Engineer: A tyrosine on one of the target's helices sits amid the antibody's light-chain contacts. The target is an acyl carrier protein from unclassified Candidatus Epulonipiscium, and the binder is an Fv.

Target sequence: MTFDKVKEIISNNLNIPISKIKLKSRLLHDFNADSLDLYQIVMNIEMDFDFEIDEKDIYKIKRVQDIVFIIDDKLSTDIDKKTENF

Starting Fv: VH: EVQLVESGGGLVQPGGSLRLSCAASGFTFSTSNMNWVRQAPGKGLEWVSYIRTRGSETYYADSVKGRFTISRDNAKNSLYLQMNSLRAEDTAVYYCARNGAQGLTRNNKGNLAYWGQGTLVTVSS VL: DIVMTQSPLSLPVTPGEPASISCRSSQSLVAPFGINALDWYLQKPGQSPQLLIYLASNRASGVPDRFSGSGSGTDFTLKISRVEAEDVGVYYCMQHRSLTTFGQGTRLEIK

Predicted structure:
Amino acid sequence: MTFDKVKEIISNNLNIPISKIKLKSRLLHDFNADSLDLYQIVMNIEMDFDFEIDEKDIYKIKRVQDIVFIIDDKLSTDIDKKTENF
Amino acid sequence: EVQLVESGGGLVQPGGSLRLSCAASGFTFSTSNMNWVRQAPGKGLEWVSYIRTRGSETYYADSVKGRFTISRDNAKNSLYLQMNSLRAEDTAVYYCARNGAQGLTRNNKGNLAYWGQGTLVTVSS
Amino acid sequence: DIVMTQSPLSLPVTPGEPASISCRSSQSLVAPFGINALDWYLQKPGQSPQLLIYLASNRASGVPDRFSGSGSGTDFTLKISRVEAEDVGVYYCMQHRSLTTFGQGTRLEIK
């Protein structure tokens, strides 16, 4: 599940328990993350899921659910593109 | 421990072809972006090519576009560089390098955190 | 393509003295979250390059605290507060904001 993978990446990057990571958690405020932490989380997501997140979407990331939405939207779009090409 | 070992370098004539390999160990190769970087004798570093974790996208320096092909085999933990139409200016030590974004901690990541020892390619008549 | 320009290209230093290396980019290296996509590498004689500083100002693991990086946007500086003999080599800045480009290198030598 996308959320489970995202939780693991955040937990490992920030050294916090997975149980503290909720969809509505605010990355800066609820985790005491700084800009470097957020950048590294995004980089790890891009590498683990093997795609680049559009910068306009990166600027909008505030909560864990924003990351999950971006990934799920990308996965849905890739499926739709394959269907259109058949 | 992270290890990257390049091989396949040697002497080749202009116009010839050569295939470089990089054997990776000590990390999850399939989730790492990989690069080739070269250094001509007595000169600086020049990035050559980059490949995403599953080979979905590849990128090349203008100096090698159309002549070099980067590829990977994640089952064999191996990175490759196929070099065709070689020129004297391609003479260099070729390094494979891993992006540091397996970075699961704040303290140890930038791009190109791990480098191999390099393999020498000499293009000469 | 983003051009990276280093100065000086040759830097002789007396042991114990400070050293400073400048790196300028042709375009801003600012990425999301205000992060500057610039790294510094050292290539010691006969060795592969090694990462020193990532994202402008963060020391890589095992790098002595006499190394520091600073700067933002298009202008960046690597400083060595007190040069030691083991610091000899060529220092490269590298941008990864758009593809990857190295500076020309700065050769640091003990005089």
């Amino acid at each position: 599940m996308t959320f489970d993978k995202v939780k693991e990446i955040i937990s490992n990057n920030l050294n916090i328990p997975i149980s503290k990571i909720k969809l509505k958690s605010r990355l800066l405020h609820d985790f005491n993350a700084d800009s470097l932490d957020l950048y590294q989380i995004v980089m790890n997501i891009e590498m683990d899921f093997d795609f680049e997140i559009d910068e306009k979407d990166i600027y909008k990331i505030k909560r864990v659910q924003d990351i999950v939405f971006i990934i799920d939207d990308k996965l849905s779009t890739d499926i739709d593109k394959k269907t259109e090409n058949f | 421990e992270v290890q990257l070992v390049e091989s396949g370098g040697g002497l080749v004539q202009p116009g010839g072809s050569l295939r470089l390999s990089c054997a990776a160990s000590g990390f999850t190769f399939s989730t790492s972006n990989m690069n080739w970087v070269r250094q001509a004798p007595g000169k600086g570093l020049e990035w050559v090519s980059y490949i995403r974790t599953r080979g979905s996208e590849t990128y090349y320096a203008d100096s090698v576009k159309g002549r070099f092909t980067i590829s990977r085999d994640n089952a064999k933990n191996s990175l490759y560089l196929q070099m065709n139409s070689l020129r004297a200016e391609d003479t260099a030590v070729y390094y494979c390098a891993r992006n540091g974004a397996q970075g699961l901690t704040r303290n140890n990541k930038g791009n190109l955190a791990y480098w191999g020892q390099g393999t020498l390619v000499t293009v000469s008549s | 393509d983003i051009v990276m320009t280093q100065s000086p290209l040759s830097l002789p230093v007396t042991p114990g003295e400070p050293a400073s290396i400048s790196c300028r980019s042709s375009q801003s290296l600012v990425a999301p979250f205000g992060i500057n996509a610039l790294d510094w590498y050292l290539q010691k004689p006969g060795q592969s390059p090694q990462l020193l500083i990532y994202l402008a100002s963060n020391r890589a693991s095992g790098v002595p605290d006499r190394f520091s990086g600073s700067g933002s946007g298009t202008d960046f500086t690597l400083k060595i507060s007190r040069v030691e003999a083991e610091d000899v080599g060529v220092y490269y800045c590298m941008q990864h904001r758009s593809l990857t480009t190295f500076g020309q290198g700065t050769r640091l030598e003990i005089k």

What holds them together?

Analyst: All structures and binding effects here are predictions, not experimental findings. Numbering is sequential along each chain; antibody residues carry VH or VL, and unprefixed residues are the target's.

That tyrosine, Y39, meets VL F33, VL I35 and VL L55. VL F33 also lies against S35, L38, V42 and I58, with a backbone hydrogen bond to S35. VL P32 rests on E55, I58 and Y59, and VL R97 pairs with E55. In CDR-H2, VH R52 forms a salt bridge with D50, while VH T53 and VH S56 hydrogen-bond to it.

Engineer: The first round is VH R106G + VL I35L. What happens?

Analyst: Predicted binding is much weaker, and no reliable pose emerges. VH R106 has no steady contact to lose, whereas VL I35 fits against S35, L36 and Y39. Leucine's different branching may fit poorly, or glycine may loosen CDR-H3. The starting design remains the parent.

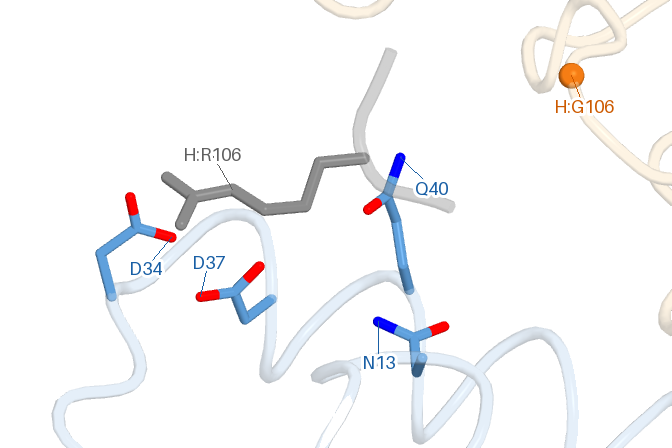
VH R106G, overlaid on the parent's pose near target N13, D34, D37 and Q40, with the old side chain gray, the new one orange and target residues blue. Here and below, any dashes link polar atoms that lie close in one sampled model; the text follows the consensus of the predictions, so the two can differ.

Engineer: And VH A101L + VL P32K?

Analyst: The pair is predicted to be very damaging, leaving the pose uncertain. VH A101 only grazes M43, so leucine may lack room. Lysine replaces the rigid proline against E55, I58 and Y59, possibly unsettling CDR-L1. Neither is kept.

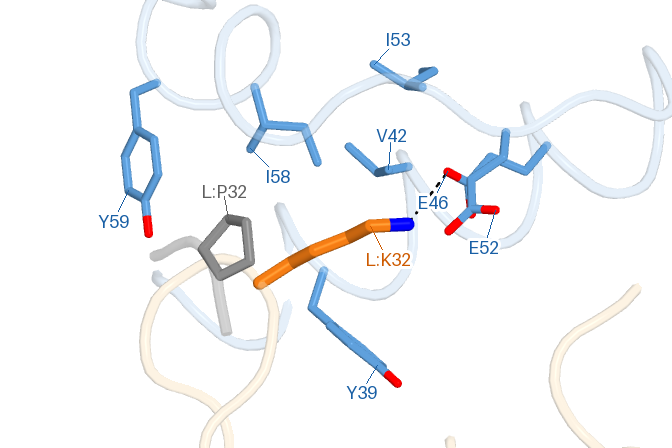
VL P32K, with target Y39, V42, I58 and Y59.

Engineer: What about VH L104K + VL L55V?

Analyst: Predicted affinity increases, making this the parent. VH 104 goes from resting against N12 to a backbone-to-backbone hydrogen bond with it, which suggests loop placement matters more than the new charge. The shorter VL V55 contacts L36 instead of Y39. Either substitution could be responsible.

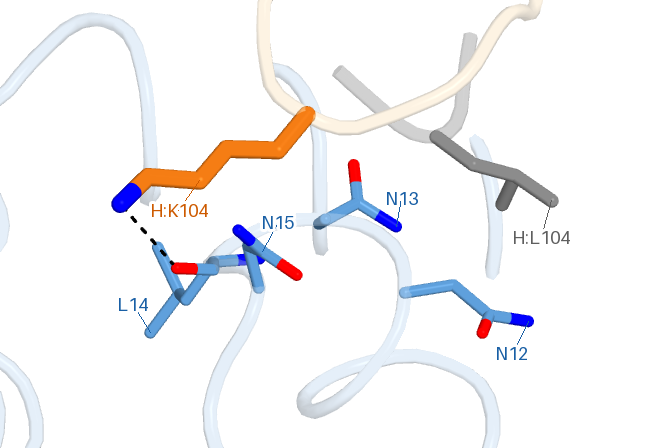
VH L104K near target N12, N13 and L14, with the old binder overlaid on the new pose.

Engineer: How does VH N33V + VL F33Y + VL I35V fare?

Analyst: It is predicted to weaken binding sharply, with no dependable pose, and is dropped. VH N33 lies against M47 in the parent. In VL, tyrosine adds a hydroxyl among the nonpolar L38, V42 and I58, while valine shortens the side chain covering L36 and Y39. Any of these could spoil the fit.

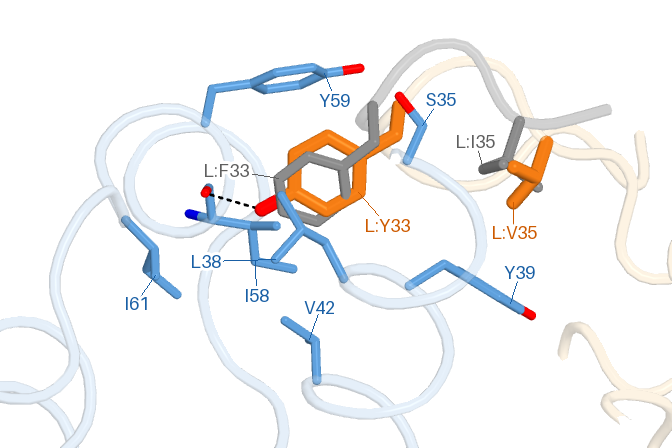
VL F33Y and VL I35V, with target S35, L38, Y39, V42 and I58.

Engineer: Next is VH T31K + VH N111T.

Analyst: These are predicted to be harmless but no improvement, so the parent stays. VH T31 merely brushes M47 and D48, while lysine forms a salt bridge with D48. VH 111 has no steady contact either way. The new bridge may earn little because water competes for surface charges.

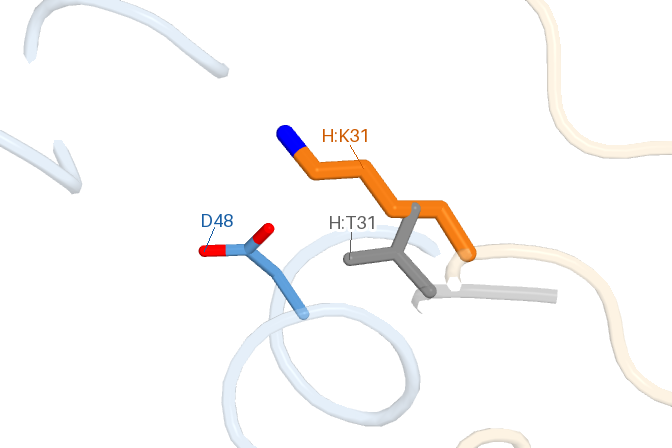
VH T31K, with target D48.

Engineer: What does VH N33Y + VH E57K do?

Analyst: Predicted affinity is essentially unchanged, and the parent stands. Tyrosine lies against M47, as asparagine does. Lysine removes a negative charge close to E52 but finds no steady partner.

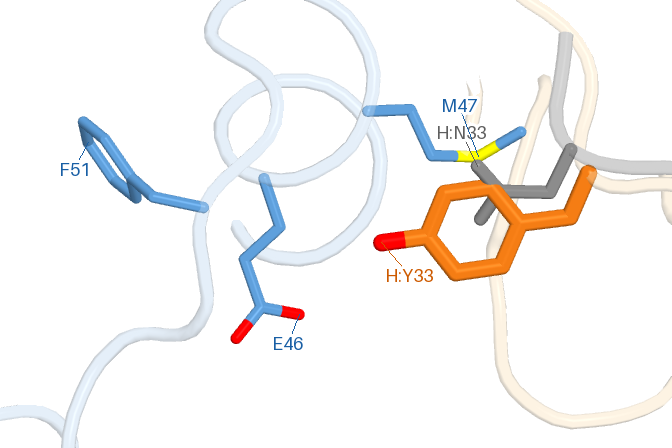
VH N33Y, with target E46, M47 and F51.

Engineer: And VH R52T + VH N108F?

Analyst: The pair is predicted to be tolerated, without displacing the parent. Threonine gives up arginine's D50 salt bridge and F51 contacts but hydrogen-bonds to D50, and VH R54 and VH S56 add backbone-mediated bonds there. Phenylalanine settles against L36, Y39 and Q40, where asparagine only skims Q40 and M43. Gains and losses may cancel.

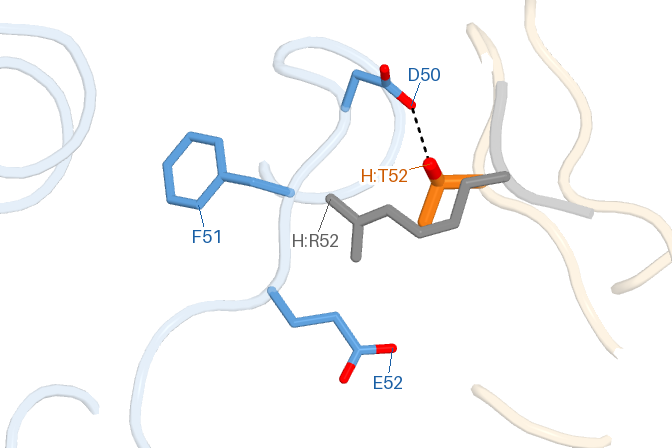
VH R52T, with target D50, F51 and E52.

Engineer: What about VH N33Y + VL A37V?

Analyst: Predicted binding is stronger, and both are carried forward. VH Y33 retains the M47 contact, and VH N107 joins it. Valine presses against Y39, which alanine hardly reaches. Since VH N33Y gives no gain alongside VH E57K, added nonpolar bulk at VL 37 may be the difference, though it is not isolated.

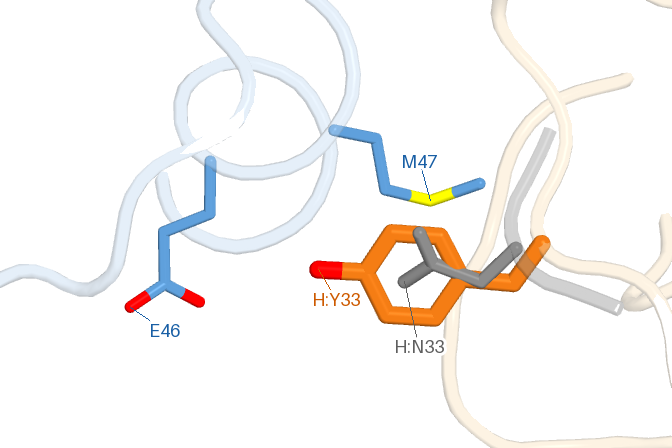
VH N33Y, with target E46 and M47.

Engineer: Now VH T31K + VH E57K + VL V55L?

Analyst: The combination is predicted to be advantageous and becomes the parent. VH K31 bridges to D48, VH K57 has no steady contact, and the restored VL L55 moves from L36 back to Y39. VH R52 switches its salt bridge from D50 to E52, while VH R54 pairs with D50 and bonds to the F49 backbone. VL V37 loses Y39, and VH N108 loses M43. Positive charge plausibly suits this acidic patch, though neither lysine brings a gain in its earlier pairing.

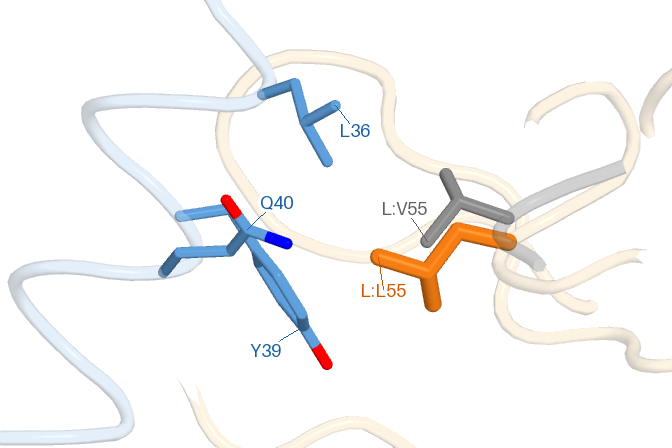
VL V55L, with target L36, Y39 and Q40.

Engineer: How about VH N108G + VL F33P?

Analyst: Predicted affinity decreases, so both are discarded. Glycine loses the hydrogen bond to Q40. Proline still touches S35, L38 and Y39 but misses V42 and I58, and the backbone bond to S35 disappears, consistent with proline lacking an amide hydrogen. VL V37 regains Y39, but VH R54 loses its F49 bond and D50 bridge, and VH K109 leaves M47.

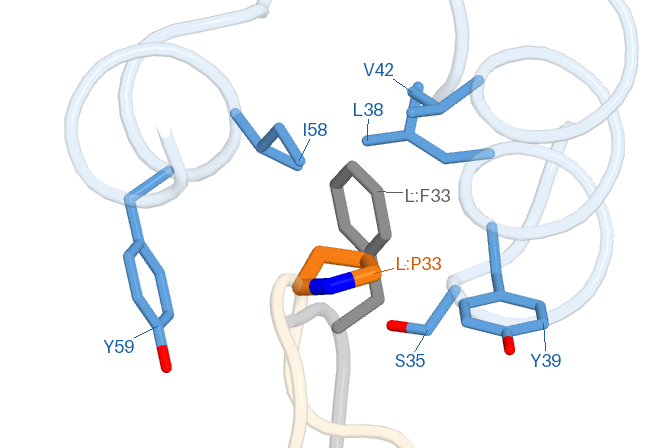
VL F33P, with target S35, L38, Y39, V42 and I58.

Engineer: And VH Y33L + VH N107L?

Analyst: This is predicted to be harmful, and the parent is retained. Both leucines contact M47, with VH 107 giving up a faint touch on N44. VH R52 regains its D50 bridge, but VH K109 loses M47. The leucines may crowd it out, so more hydrophobic surface here need not help.

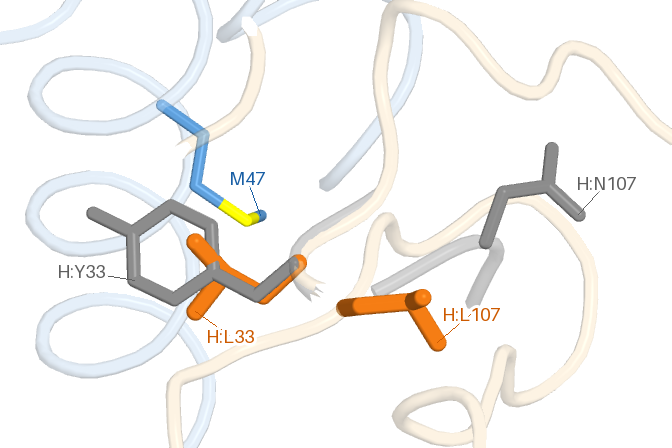
VH N107L and VH Y33L around target M47, with the old binder overlaid on the new pose.

Engineer: What follows from VH R106L + VL F33H?

Analyst: Predicted binding is far weaker, so neither stays. VH 106 loses only a glancing contact with N12. Histidine keeps the S35 backbone bond, touches L38 and Y59, and bonds to the I58 backbone, but no longer lies against Y39 or V42. A smaller, polar ring probably suits this hydrophobic patch poorly, although the arginine's removal may contribute.

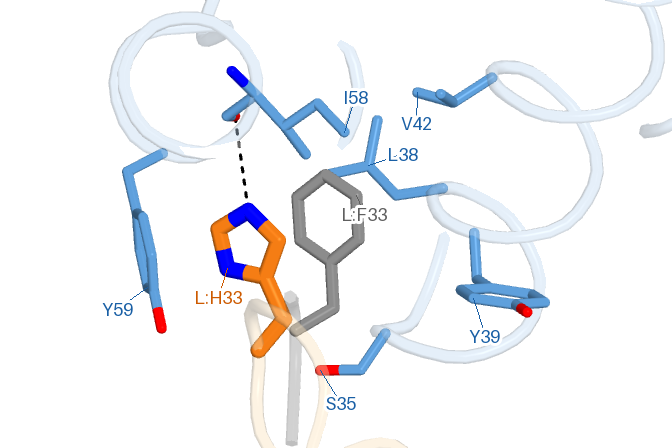
VL F33H, with target S35, L38, Y39, V42, I58 and Y59.

Engineer: Next, VH R52L + VH T53W.

Analyst: They are predicted to weaken binding greatly and are set aside. Leucine loses the E52 salt bridge and F51 contact, scarcely reaching D50. Tryptophan keeps the bond to the M47 backbone and leans on M47 and D48, but loses threonine's hydrogen bond to D50. The VH R54 bond to F49 and VH K109 contact with M47 also go. With threonine tolerated earlier at VH 52, the likely need is polar partners for D50, rather than arginine specifically.

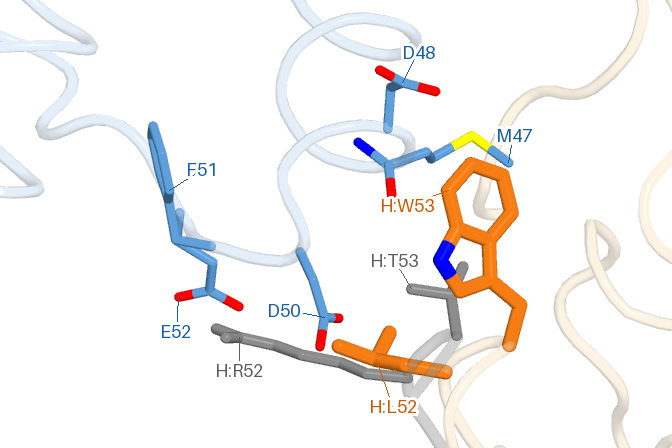
VH T53W and VH R52L, with target M47, D48, D50, F51 and E52.

Engineer: What about VH N108S + VL L55Y?

Analyst: Predicted binding is about the same, leaving the parent in place. Serine preserves the Q40 hydrogen bond, and tyrosine covers L36 as well as Y39. VH N107 gains a backbone bond to N44, and VL A31 meets Y39. Perhaps offsetting this, VL F33 loses V42 and its S35 bond, and VH R54 loses its D50 bridge.

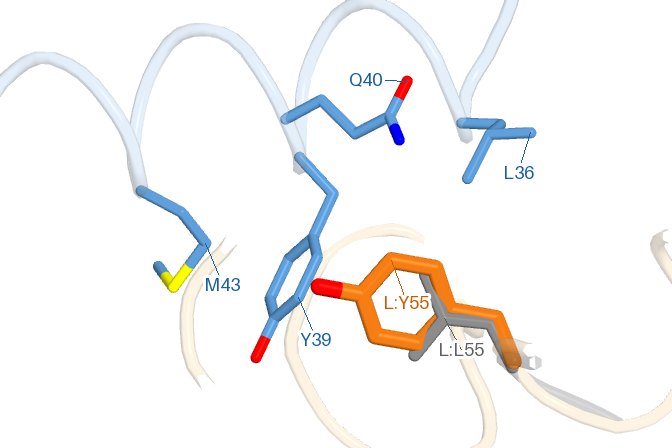
VL L55Y, with target L36, Y39, Q40 and M43.

Engineer: And VH S56F + VH N111T?

Analyst: This pair is predicted to be helpful and gives a new parent. Phenylalanine trades serine's D50 hydrogen bond for contact with E84, near the target's C-terminus. VH R52 recovers its D50 bridge, while VH R54 loses the F49 bond. VH 111 still has no steady contact, so the ring is the likelier contributor, though it is never tried alone.

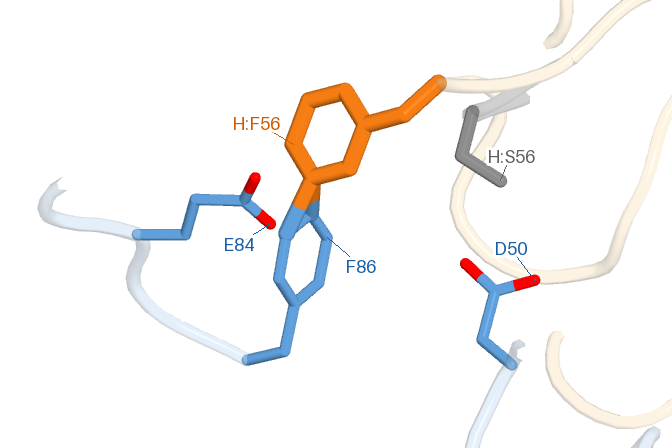
VH S56F, with target D50, E84 and F86.

Engineer: How does VH R106N + VH N108S compare?

Analyst: Predicted affinity holds level, and the parent is unchanged. VH 106 loses a marginal Q40 contact. Serine drops the Q40 hydrogen bond and only brushes Y39, but VH N107 bonds to Q40 through its backbone while leaving M47, which may compensate. Arginine thus appears dispensable at VH 106.

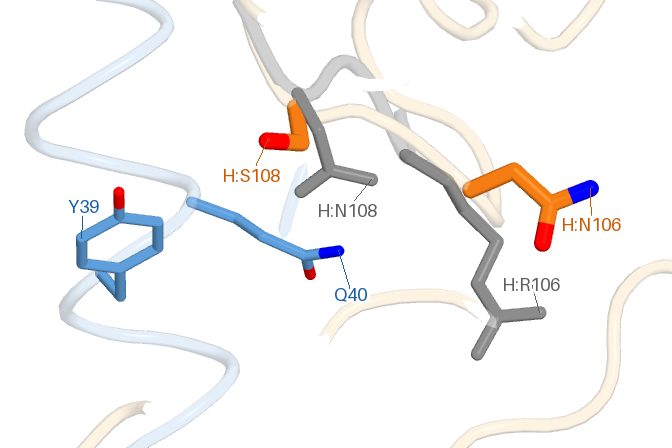
VH R106N and VH N108S, with target Y39 and Q40.

Engineer: What about VH Y59Q + VH K109L?

Analyst: Predicted affinity decreases steeply, so neither is adopted. Glutamine loses tyrosine's hydrogen bond to E52. Leucine lies against M43 and M47 as lysine does, but cannot form its salt bridge with E46. VH R52 loses its bond to the D50 backbone, and VH T53 its bonds to M47 and D50, suggesting the disturbance spreads through CDR-H2.

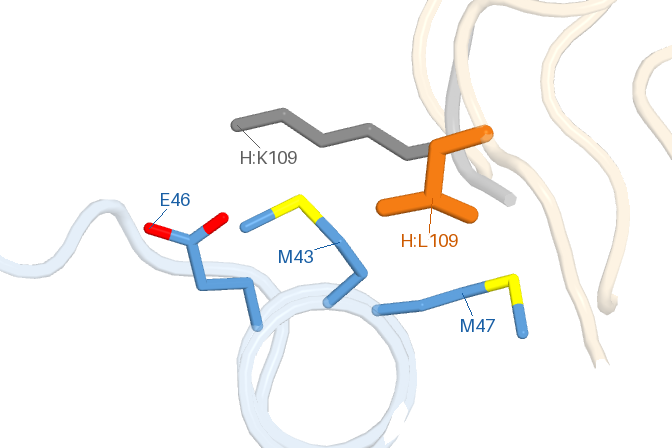
VH K109L, with target M43, E46 and M47.

Engineer: And VH Y33L + VH T105R + VL I35R?

Analyst: The set is predicted to be severely damaging, and no trustworthy pose remains. It replaces side chains resting on M47, N12 and the S35, L36 and Y39 patch, respectively. Arginine may be too long and polar for that patch, but the substitutions cannot be separated. The parent stays.

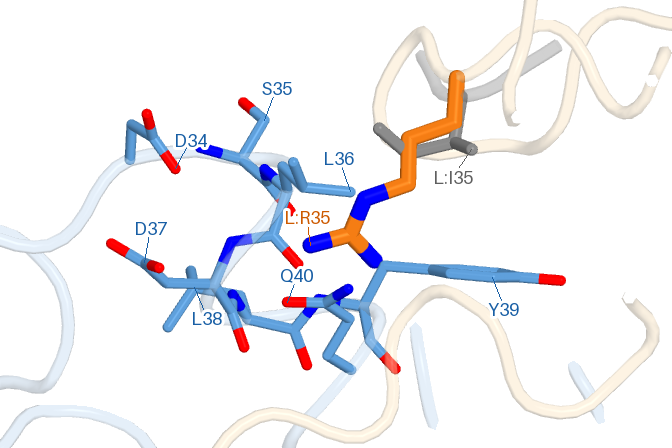
VL I35R, overlaid on the parent's pose near target S35, L36, L38 and Y39.

Engineer: Which design comes out best overall?

Analyst: The parent from the VH S56F + VH N111T round, with a confidently modelled interface and far stronger predicted binding than the start. It carries VH T31K + VH N33Y + VH S56F + VH E57K + VH L104K + VH N111T + VL A37V.

Its sequence is: VH: EVQLVESGGGLVQPGGSLRLSCAASGFTFSKSYMNWVRQAPGKGLEWVSYIRTRGFKTYYADSVKGRFTISRDNAKNSLYLQMNSLRAEDTAVYYCARNGAQGKTRNNKGTLAYWGQGTLVTVSS VL: DIVMTQSPLSLPVTPGEPASISCRSSQSLVAPFGINVLDWYLQKPGQSPQLLIYLASNRASGVPDRFSGSGSGTDFTLKISRVEAEDVGVYYCMQHRSLTTFGQGTRLEIK

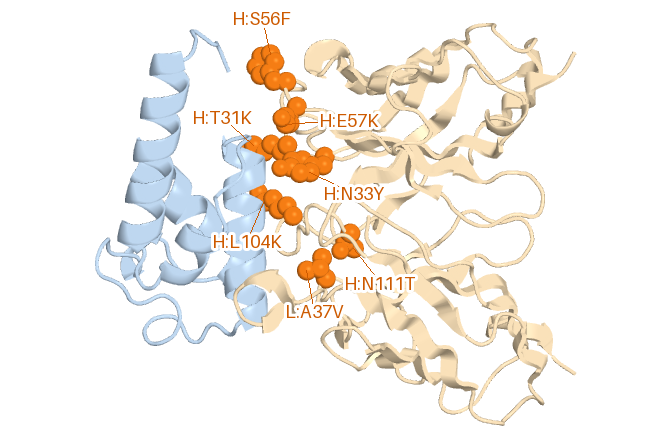
The whole final complex, with the target pale blue, the binder pale orange and side chains that differ from the start as orange spheres.

Engineer: What does this target want from a binder?

Analyst: Around Y39, the predictions favor closely fitting nonpolar side chains: proline at VL 32, phenylalanine at VL 33 and isoleucine at VL 35. Every variant changing these has weaker predicted binding, though always with other substitutions present. VL 55 is more accommodating.

Around D50 and E52, they favor hydrogen-bond donors and positive charge, supplied by VH R52, VH T53, VH R54 and VH Y59, with VH F56 reaching E84 alongside. Between these regions, VH Y33 covers M47, and VH K109 offers both a hydrocarbon stem for M43 and M47 and a charged tip for E46.

They disfavor shrinking VL F33 or making it polar, crowding M47 with leucines, and stripping the acidic residues of their polar partners.